The target is an Hpt domain-containing protein from Phycisphaerales.

Target sequence: MGDRAGVRATGLGTVMMEGQHGEPVLSEFADDPDMSDLVGDFVGRMPERINALKSAFEAGDTEQVMRLAHQLKGSGGGYGFPLLTEVAGELEQKAKSAPASIDNIKTEFEAVLDVCRRMAA

Starting minibinder sequence: SLRAKIARLLRIVSRYLRRMARKQRRRAARRGAGDAEQLAEELIEDLKDAYEFIKELMEVILQ

This is the structural model for those sequences.
Amino acid sequence: MGDRAGVRATGLGTVMMEGQHGEPVLSEFADDPDMSDLVGDFVGRMPERINALKSAFEAGDTEQVMRLAHQLKGSGGGYGFPLLTEVAGELEQKAKSAPASIDNIKTEFEAVLDVCRRMAA
Amino acid sequence: SLRAKIARLLRIVSRYLRRMARKQRRRAARRGAGDAEQLAEELIEDLKDAYEFIKELMEVILQ
Repeated sequence: MGDRAGVRATGLGTVMMEGQHGEPVLSEFADDPDMSDLVGDFVGRMPERINALKSAFEAGDTEQVMRLAHQLKGSGGGYGFPLLTEVAGELEQKAKSAPASIDNIKTEFEAVLDVCRRMAA
Repeated sequence: SLRAKIARLLRIVSRYLRRMARKQRRRAARRGAGDAEQLAEELIEDLKDAYEFIKELMEVILQ
């Protein structure tokens, strides 16, 4: 059954194109009445955080990448996204290594982007 | 109501801090409780993470 993706196994254009995202990354707190709307809000702000992180990376600004990764690490734990905390923590650690180089943190940067794009509420 | 918002905030923050405390206890157990300075530094980093989360949480809940 291919209906879940809304496409045949075509890999073509429109409905025939997707797969920018892997499996959804869901919050541990998605069903928690105290957290569910907060989780939705946090996920809804991910595009802006992705753009900020990409801009810092493209500028070669490893200090800003480190600061943004630190914020994602903290929020990941609070909003119930342990995978985000893990990948953001690795990026932060790499970016704070002296001397940090943008070329040395590309793998960790891409891992954070992948998780952020896959987050769903 | 404000009272309900504060109660909700306290429930969320309390759970967060208990999870952080358990993490710190696991760290101490792994080291055999030998290096208090390193444990303190790790806790300080976790408190910085907590600050970011709690600040954002207060802005959303208390508006």

All structures and effects on binding described here are computed, not measured.

## Variant 1: Tyr16→Pro

Q: What does Tyr16→Pro do in the binder's first helix?

A: It is predicted to impair binding. The tyrosine rests against the target's Gly78, whereas proline makes no lasting contact, and the salt bridge from binder Arg19 to target Glu28 also disappears. Proline cannot donate a backbone hydrogen bond, so it may disturb the helix as well as remove the ring. The starting design remains the running best.

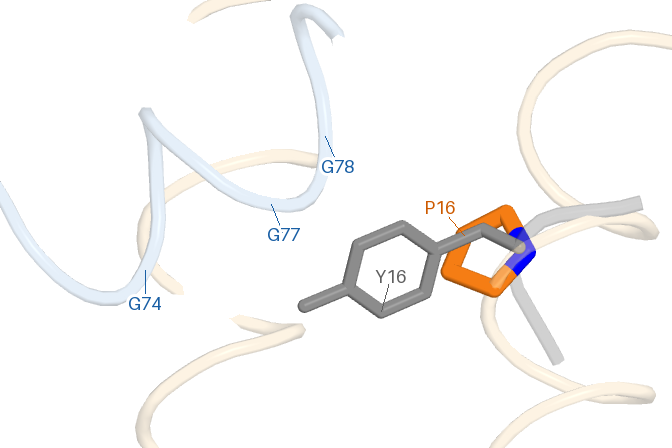
Tyr16→Pro near target Gly74, Gly77 and Gly78, with the old side chain in gray, the new one in orange and target residues in blue. These views use one predicted model apiece and draw its polar contacts as dashes; only those that persist from model to model count as bonds in the text.

## Variant 2: Tyr16→Gln

Q: How does the same position respond to Tyr16→Gln?

A: Predicted affinity is about the same, and the edit is not kept. Glutamine only grazes the target's Gly77 and Gly78, so the tyrosine's packing seems dispensable. Since glutamine fits readily into a helix, this suggests that proline's cost comes from its effect on the backbone.

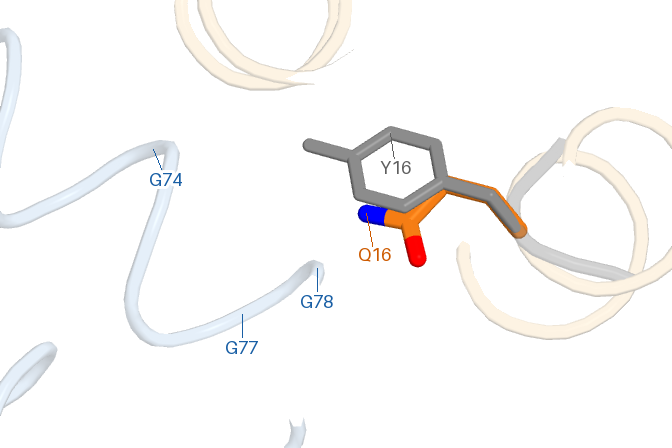
Tyr16→Gln beside target Gly74, Gly77 and Gly78.

## Variant 3: Arg8→Ala

Q: What happens when Arg8→Ala shortens a side chain early in the first helix?

A: The variant comes out level in the prediction, so Arg8 stays. Alanine gives up a salt bridge with target Asp37, a hydrogen bond to the backbone of Asp34, and packing against Asp34 and Leu38. Binder Arg19 also loses target Glu28. New contacts may compensate: binder Arg15 pairs with target Asp34, and binder Leu57 meets target Leu38.

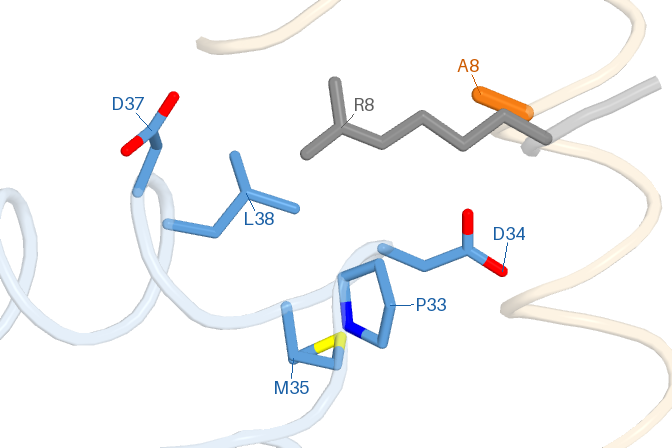
Arg8→Ala with target Asp34, Asp37, Leu38 and their neighbours.

## Variant 4: Ala28→Arg

Q: Does Ala28→Arg, farther along the first helix, make a difference?

A: It is expected neither to help nor to hurt, and it is not carried forward. Neither side chain makes a sustained contact with the target, so the added charge probably lies too far from a partner to matter.

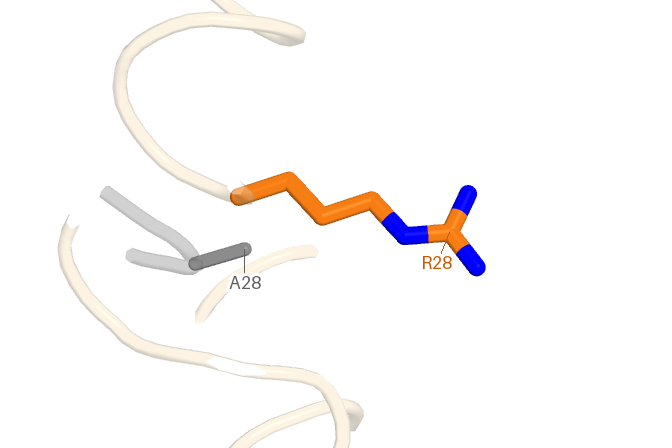
Ala28→Arg, with no target residue near enough to be drawn.

## Variant 5: Glu52→Phe

Q: How does Glu52→Phe fare in the binder's second helix?

A: Predicted binding hardly changes. The glutamate only brushes the target's His70 and Gln71, while phenylalanine settles against Gln71. Laying a nonpolar ring on this polar side chain apparently offers little net benefit, and the starting design is still the running best.

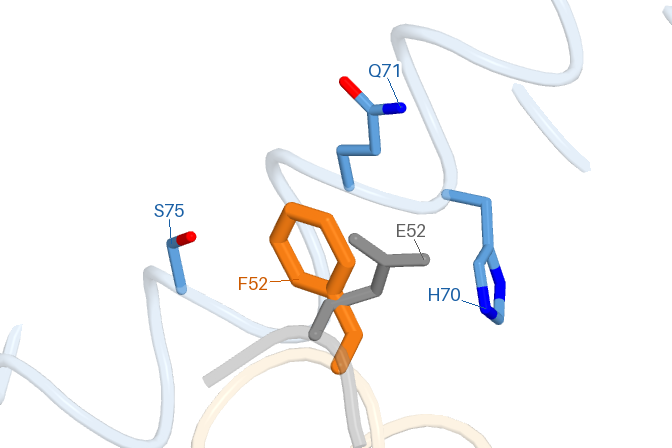
Glu52→Phe next to target His70, Gln71 and Ser75.

## Variant 6: Val60→Arg

Q: What follows from Val60→Arg, near the end of the second helix?

A: The edit is expected to enhance affinity. Valine touches only the target's Leu38. Arginine keeps that contact, lies along target Arg45 and forms a salt bridge with target Asp41. Reaching this acid plausibly outweighs the repulsion from the positive charge of Arg45. This variant becomes the running best, and Arg60 is carried forward.

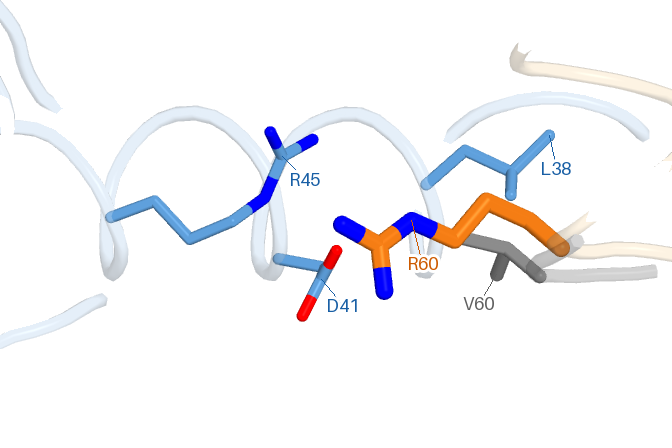
Val60→Arg among target Leu38, Asp41 and Arg45.

## Variant 7: Ile12→His

Q: What is the effect of Ile12→His, which puts a polar ring in the first helix?

A: Predicted affinity decreases, so Ile12 stays. Like isoleucine, histidine sits against the target's Asp34 and Met35, and it adds hydrogen bonds to the side chain and backbone of Asp34. Elsewhere some contacts form, including a salt bridge from binder Arg8 to target Asp34, but binder Arg15 loses its bridge to target Asp32 and binder Glu56 its hydrogen bond to target Tyr79. Those losses may explain the result, or the spot beside Met35 may prefer a nonpolar partner.

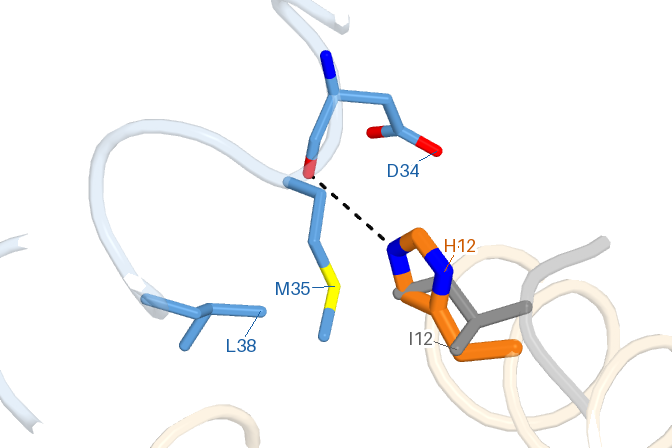
Ile12→His against target Asp34, Met35 and Leu38.

## Variant 8: Arg15→His

Q: And what about Arg15→His, a helical turn away?

A: The prediction puts it on a par with the running best, and it is not adopted. Arginine leans on the target's Phe29 and pairs with Asp32, while histidine holds on to neither. Binder Arg19 trades target Glu28 for a hydrogen bond to the backbone of target Gly77, and the second helix gains packing against target His70 and Lys73, which may offset the loss.

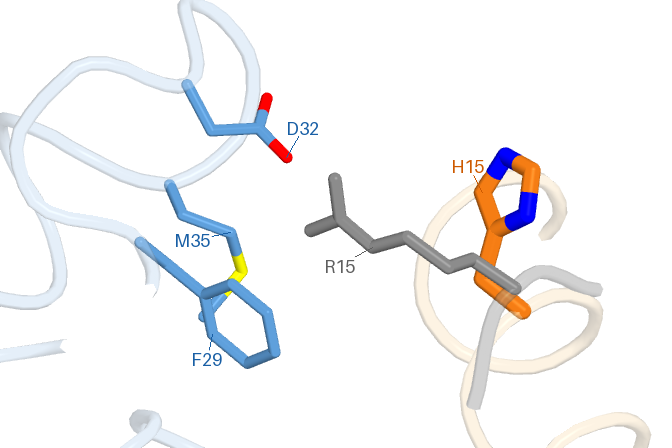
Arg15→His near target Phe29, Asp32 and Met35.

## Variant 9: Asp49→Tyr

Q: How does Asp49→Tyr in the second helix compare with the running best?

A: It comes out ahead in the prediction. In the running best, the short aspartate contacts only the target's Gly74. Tyrosine spreads across target His70, Lys73, Gly74 and Glu92, and forms a hydrogen bond with Glu92. Glycine has no side chain, which probably leaves room for a broad ring whose hydroxyl can reach the acid. The running best now carries Asp49→Tyr/Val60→Arg.

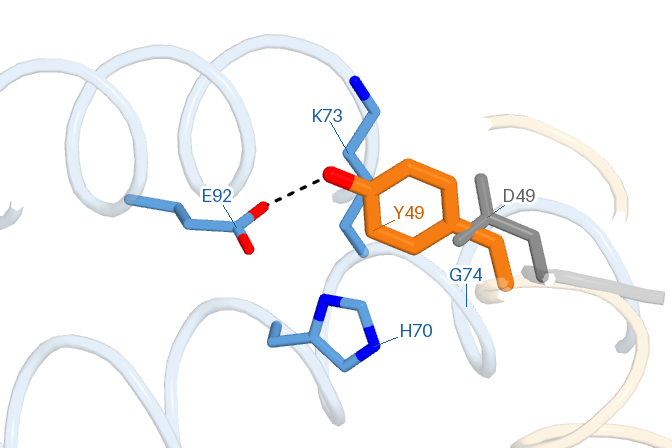
Asp49→Tyr with target His70, Lys73, Gly74 and Glu92.

## Variant 10: Arg60→Lys

Q: What does Arg60→Lys do, given that both side chains are positive?

A: It is expected to reduce affinity, and Arg60 is retained. Lysine still pairs with the target's Asp41 close to Arg45, and it also touches Leu38, so the local contacts do not explain the drop. The cost may be indirect: binder Arg8, Tyr49 and Glu52 lose packing against target Leu38, Glu92 and His70 respectively, although Tyr49 gains a hydrogen bond to His70.

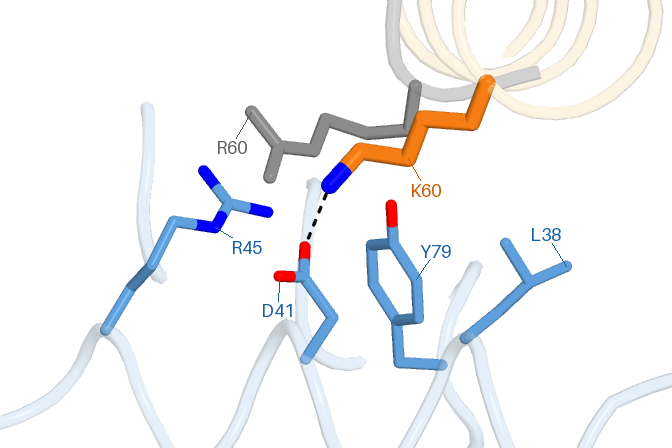
Arg60→Lys beside target Leu38, Asp41, Arg45 and Tyr79.

## Variant 11: Glu56→Gln

Q: What happens when Glu56→Gln swaps an acid for an amide in the second helix?

A: This is expected to hurt, and the edit is dropped. Glutamate forms salt bridges with the target's Arg45 and Arg49, hydrogen-bonds to Ser75 and rests on Tyr79. Glutamine offers only hydrogen bonds to Arg45 and Tyr79. The side chains are nearly the same size, which points to negative charge as the feature this basic patch favors.

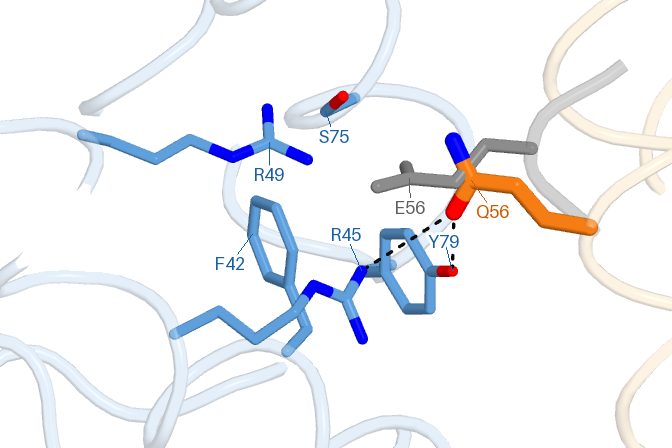
Glu56→Gln among target Phe42, Arg45, Arg49, Ser75 and Tyr79.

## Variant 12: Glu52→Trp

Q: Where does Glu52→Trp leave the design?

A: It comes out behind in the prediction, so Glu52 stays. In the running best, this glutamate lies against the target's His70, and tryptophan touches both His70 and Gln71. The contacts give no clear reason for the setback, though a bulky ring may shield these polar residues from water without supplying hydrogen bonds. Phenylalanine makes no predicted difference here, but in a design lacking the nearby binder Tyr49.

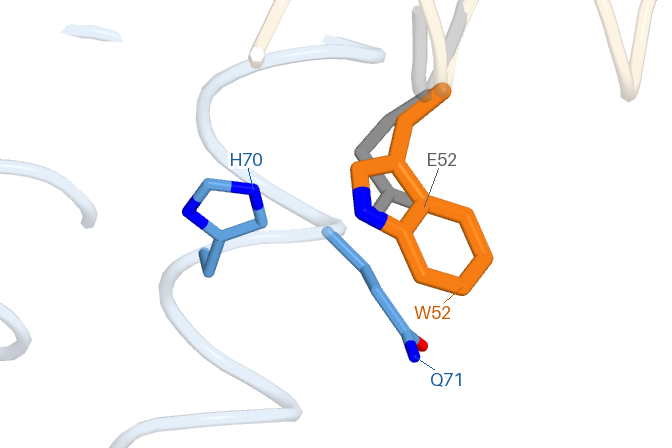
Glu52→Trp next to target His70 and Gln71.

## Variant 13: Arg11→Tyr

Q: Back in the first helix, what does Arg11→Tyr change?

A: Expected affinity holds steady, and the running best is unchanged. A salt bridge with the target's Asp34 gives way to ring packing against the same residue. Binder Arg8 and Ile12 stop packing against Asp34, and binder Arg15 leaves target Phe29. This stretch of the interface seems to tolerate more than one arrangement.

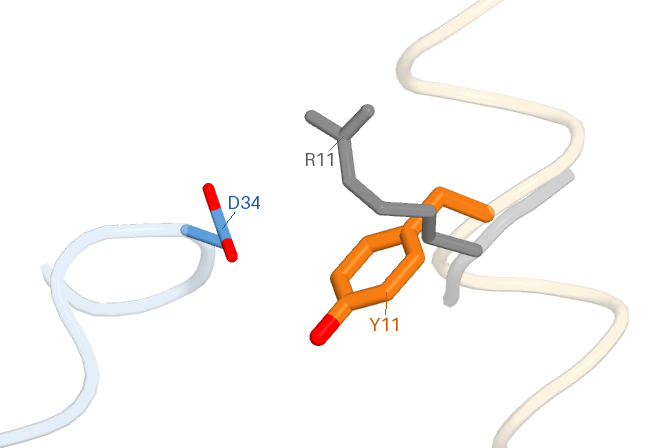
Arg11→Tyr beside target Asp34.

## Variant 14: Phe53→Gln

Q: How does the second helix respond to Phe53→Gln?

A: Predicted affinity decreases sharply, and Phe53 stays. The phenyl ring lies on the target's Gly78 and Tyr79, whereas glutamine only skims them and Gly74. The first helix also loses packing against target Phe29, Leu38 and Gly78, although binder Arg60 picks up Leu38. Such widespread changes suggest that the ring helps seat the whole binder.

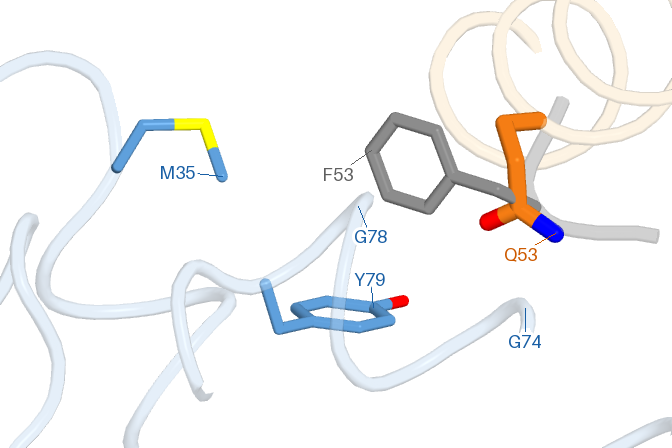
Phe53→Gln with target Met35, Gly74, Gly78 and Tyr79.

## Variant 15: Phe53→Leu

Q: What about Phe53→Leu, which keeps the position nonpolar?

A: It too is predicted to impair binding severely, and it is set aside. Leucine reaches the target's Gly78 but loses Tyr79. Among other shifts, binder Glu56 loses its salt bridge with target Arg49. Taken with the glutamine result, this implies that nonpolar character is not enough and that the site favors a large, flat aromatic ring.

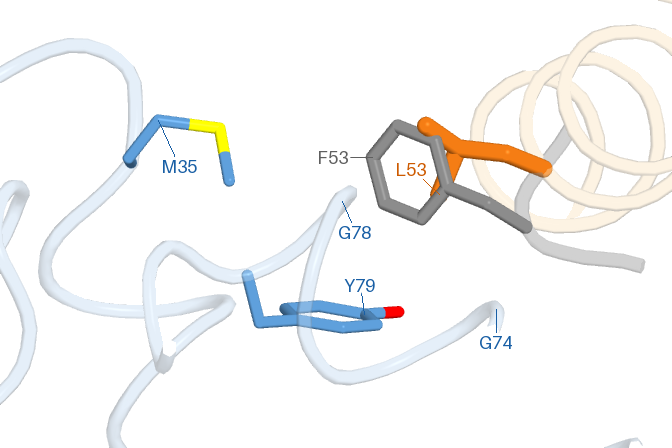
Phe53→Leu near target Met35, Gly74, Gly78 and Tyr79.

## Variant 16: Arg8→Gln

Q: What comes of Arg8→Gln in the first helix?

A: The prediction shows no real change, so the edit is not kept. Glutamine preserves the packing and backbone hydrogen bond with the target's Asp34, but loses target Leu38 and the salt bridge with Asp37. As in the alanine variant, binder Leu57 takes up contact with Leu38, and the arginine again looks replaceable.

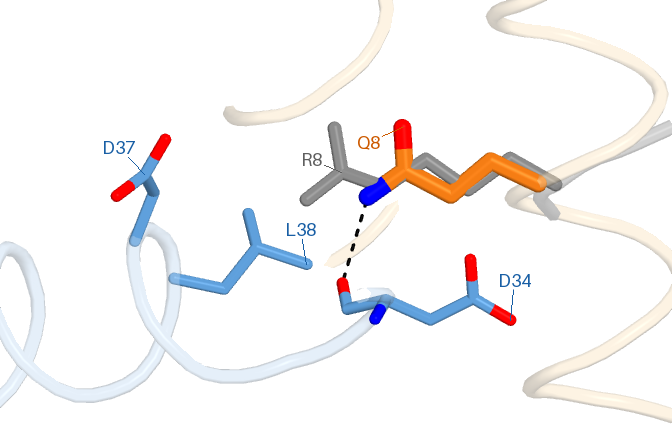
Arg8→Gln against target Asp34, Asp37 and Leu38.

## Variant 17: Glu56→Asp

Q: How does a shorter acid, from Glu56→Asp, fare in the second helix?

A: It is predicted to improve binding and joins the running best. Aspartate keeps the salt bridge with the target's Arg45 and the packing against Tyr79, moves its hydrogen bond from Ser75 to Tyr79, and no longer reaches Arg49. Glutamine also hydrogen-bonds to Tyr79, so that bond alone is unlikely to explain the gain. More plausibly, aspartate combines it with a negative charge on a side chain that has less flexibility to lose on binding.

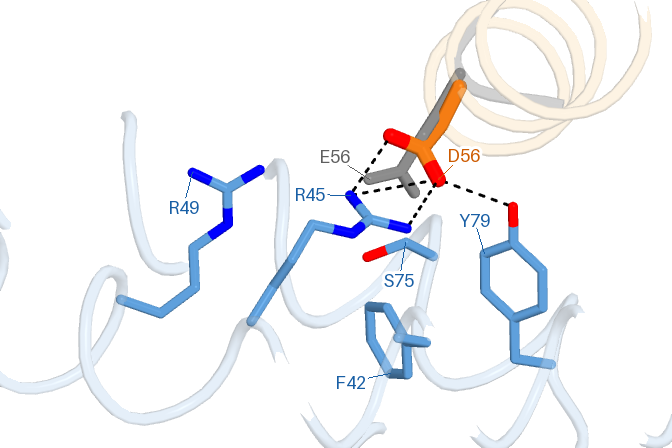
Glu56→Asp among target Phe42, Arg45, Arg49, Ser75 and Tyr79.

## The resulting design

The best design overall carries Asp49→Tyr/Glu56→Asp/Val60→Arg. It comes out far ahead of the starting design in the prediction, and its interface is modelled with confidence.

Final sequence: SLRAKIARLLRIVSRYLRRMARKQRRRAARRGAGDAEQLAEELIEDLKYAYEFIKDLMERILQ

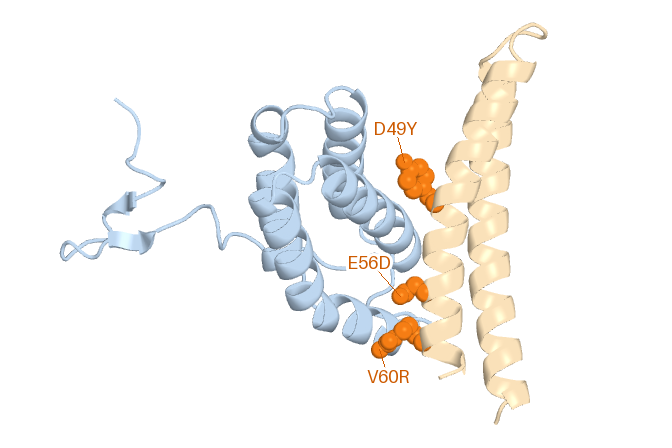
The whole final complex, with the target in pale blue, the binder in pale orange and the side chains changed by Asp49→Tyr/Glu56→Asp/Val60→Arg as orange spheres.

## What this target wants from a binder

The predictions favor an interface carried by one face of the binder's second helix. They call for phenylalanine at position 53, over the target's Gly78 and Tyr79, and tyrosine at 49, covering target Gly74 and reaching Glu92. Beside these rings they favor complementary charges: an acid at 56, preferably aspartate, facing target Arg45, and arginine at 60 facing target Asp41.

On the binder's first helix, they prefer nonpolar isoleucine to histidine at 12, next to target Met35. Binder positions 8, 11 and 15 each tolerate the replacements tried, as does 28, and 16 accepts glutamine, all without predicted gain.

The predictions argue most strongly against replacing the binder's ring at 53 with glutamine or leucine. They also disfavor proline within the helix at 16, bulky tryptophan at 52, a neutral amide at 56 and lysine in place of arginine at 60.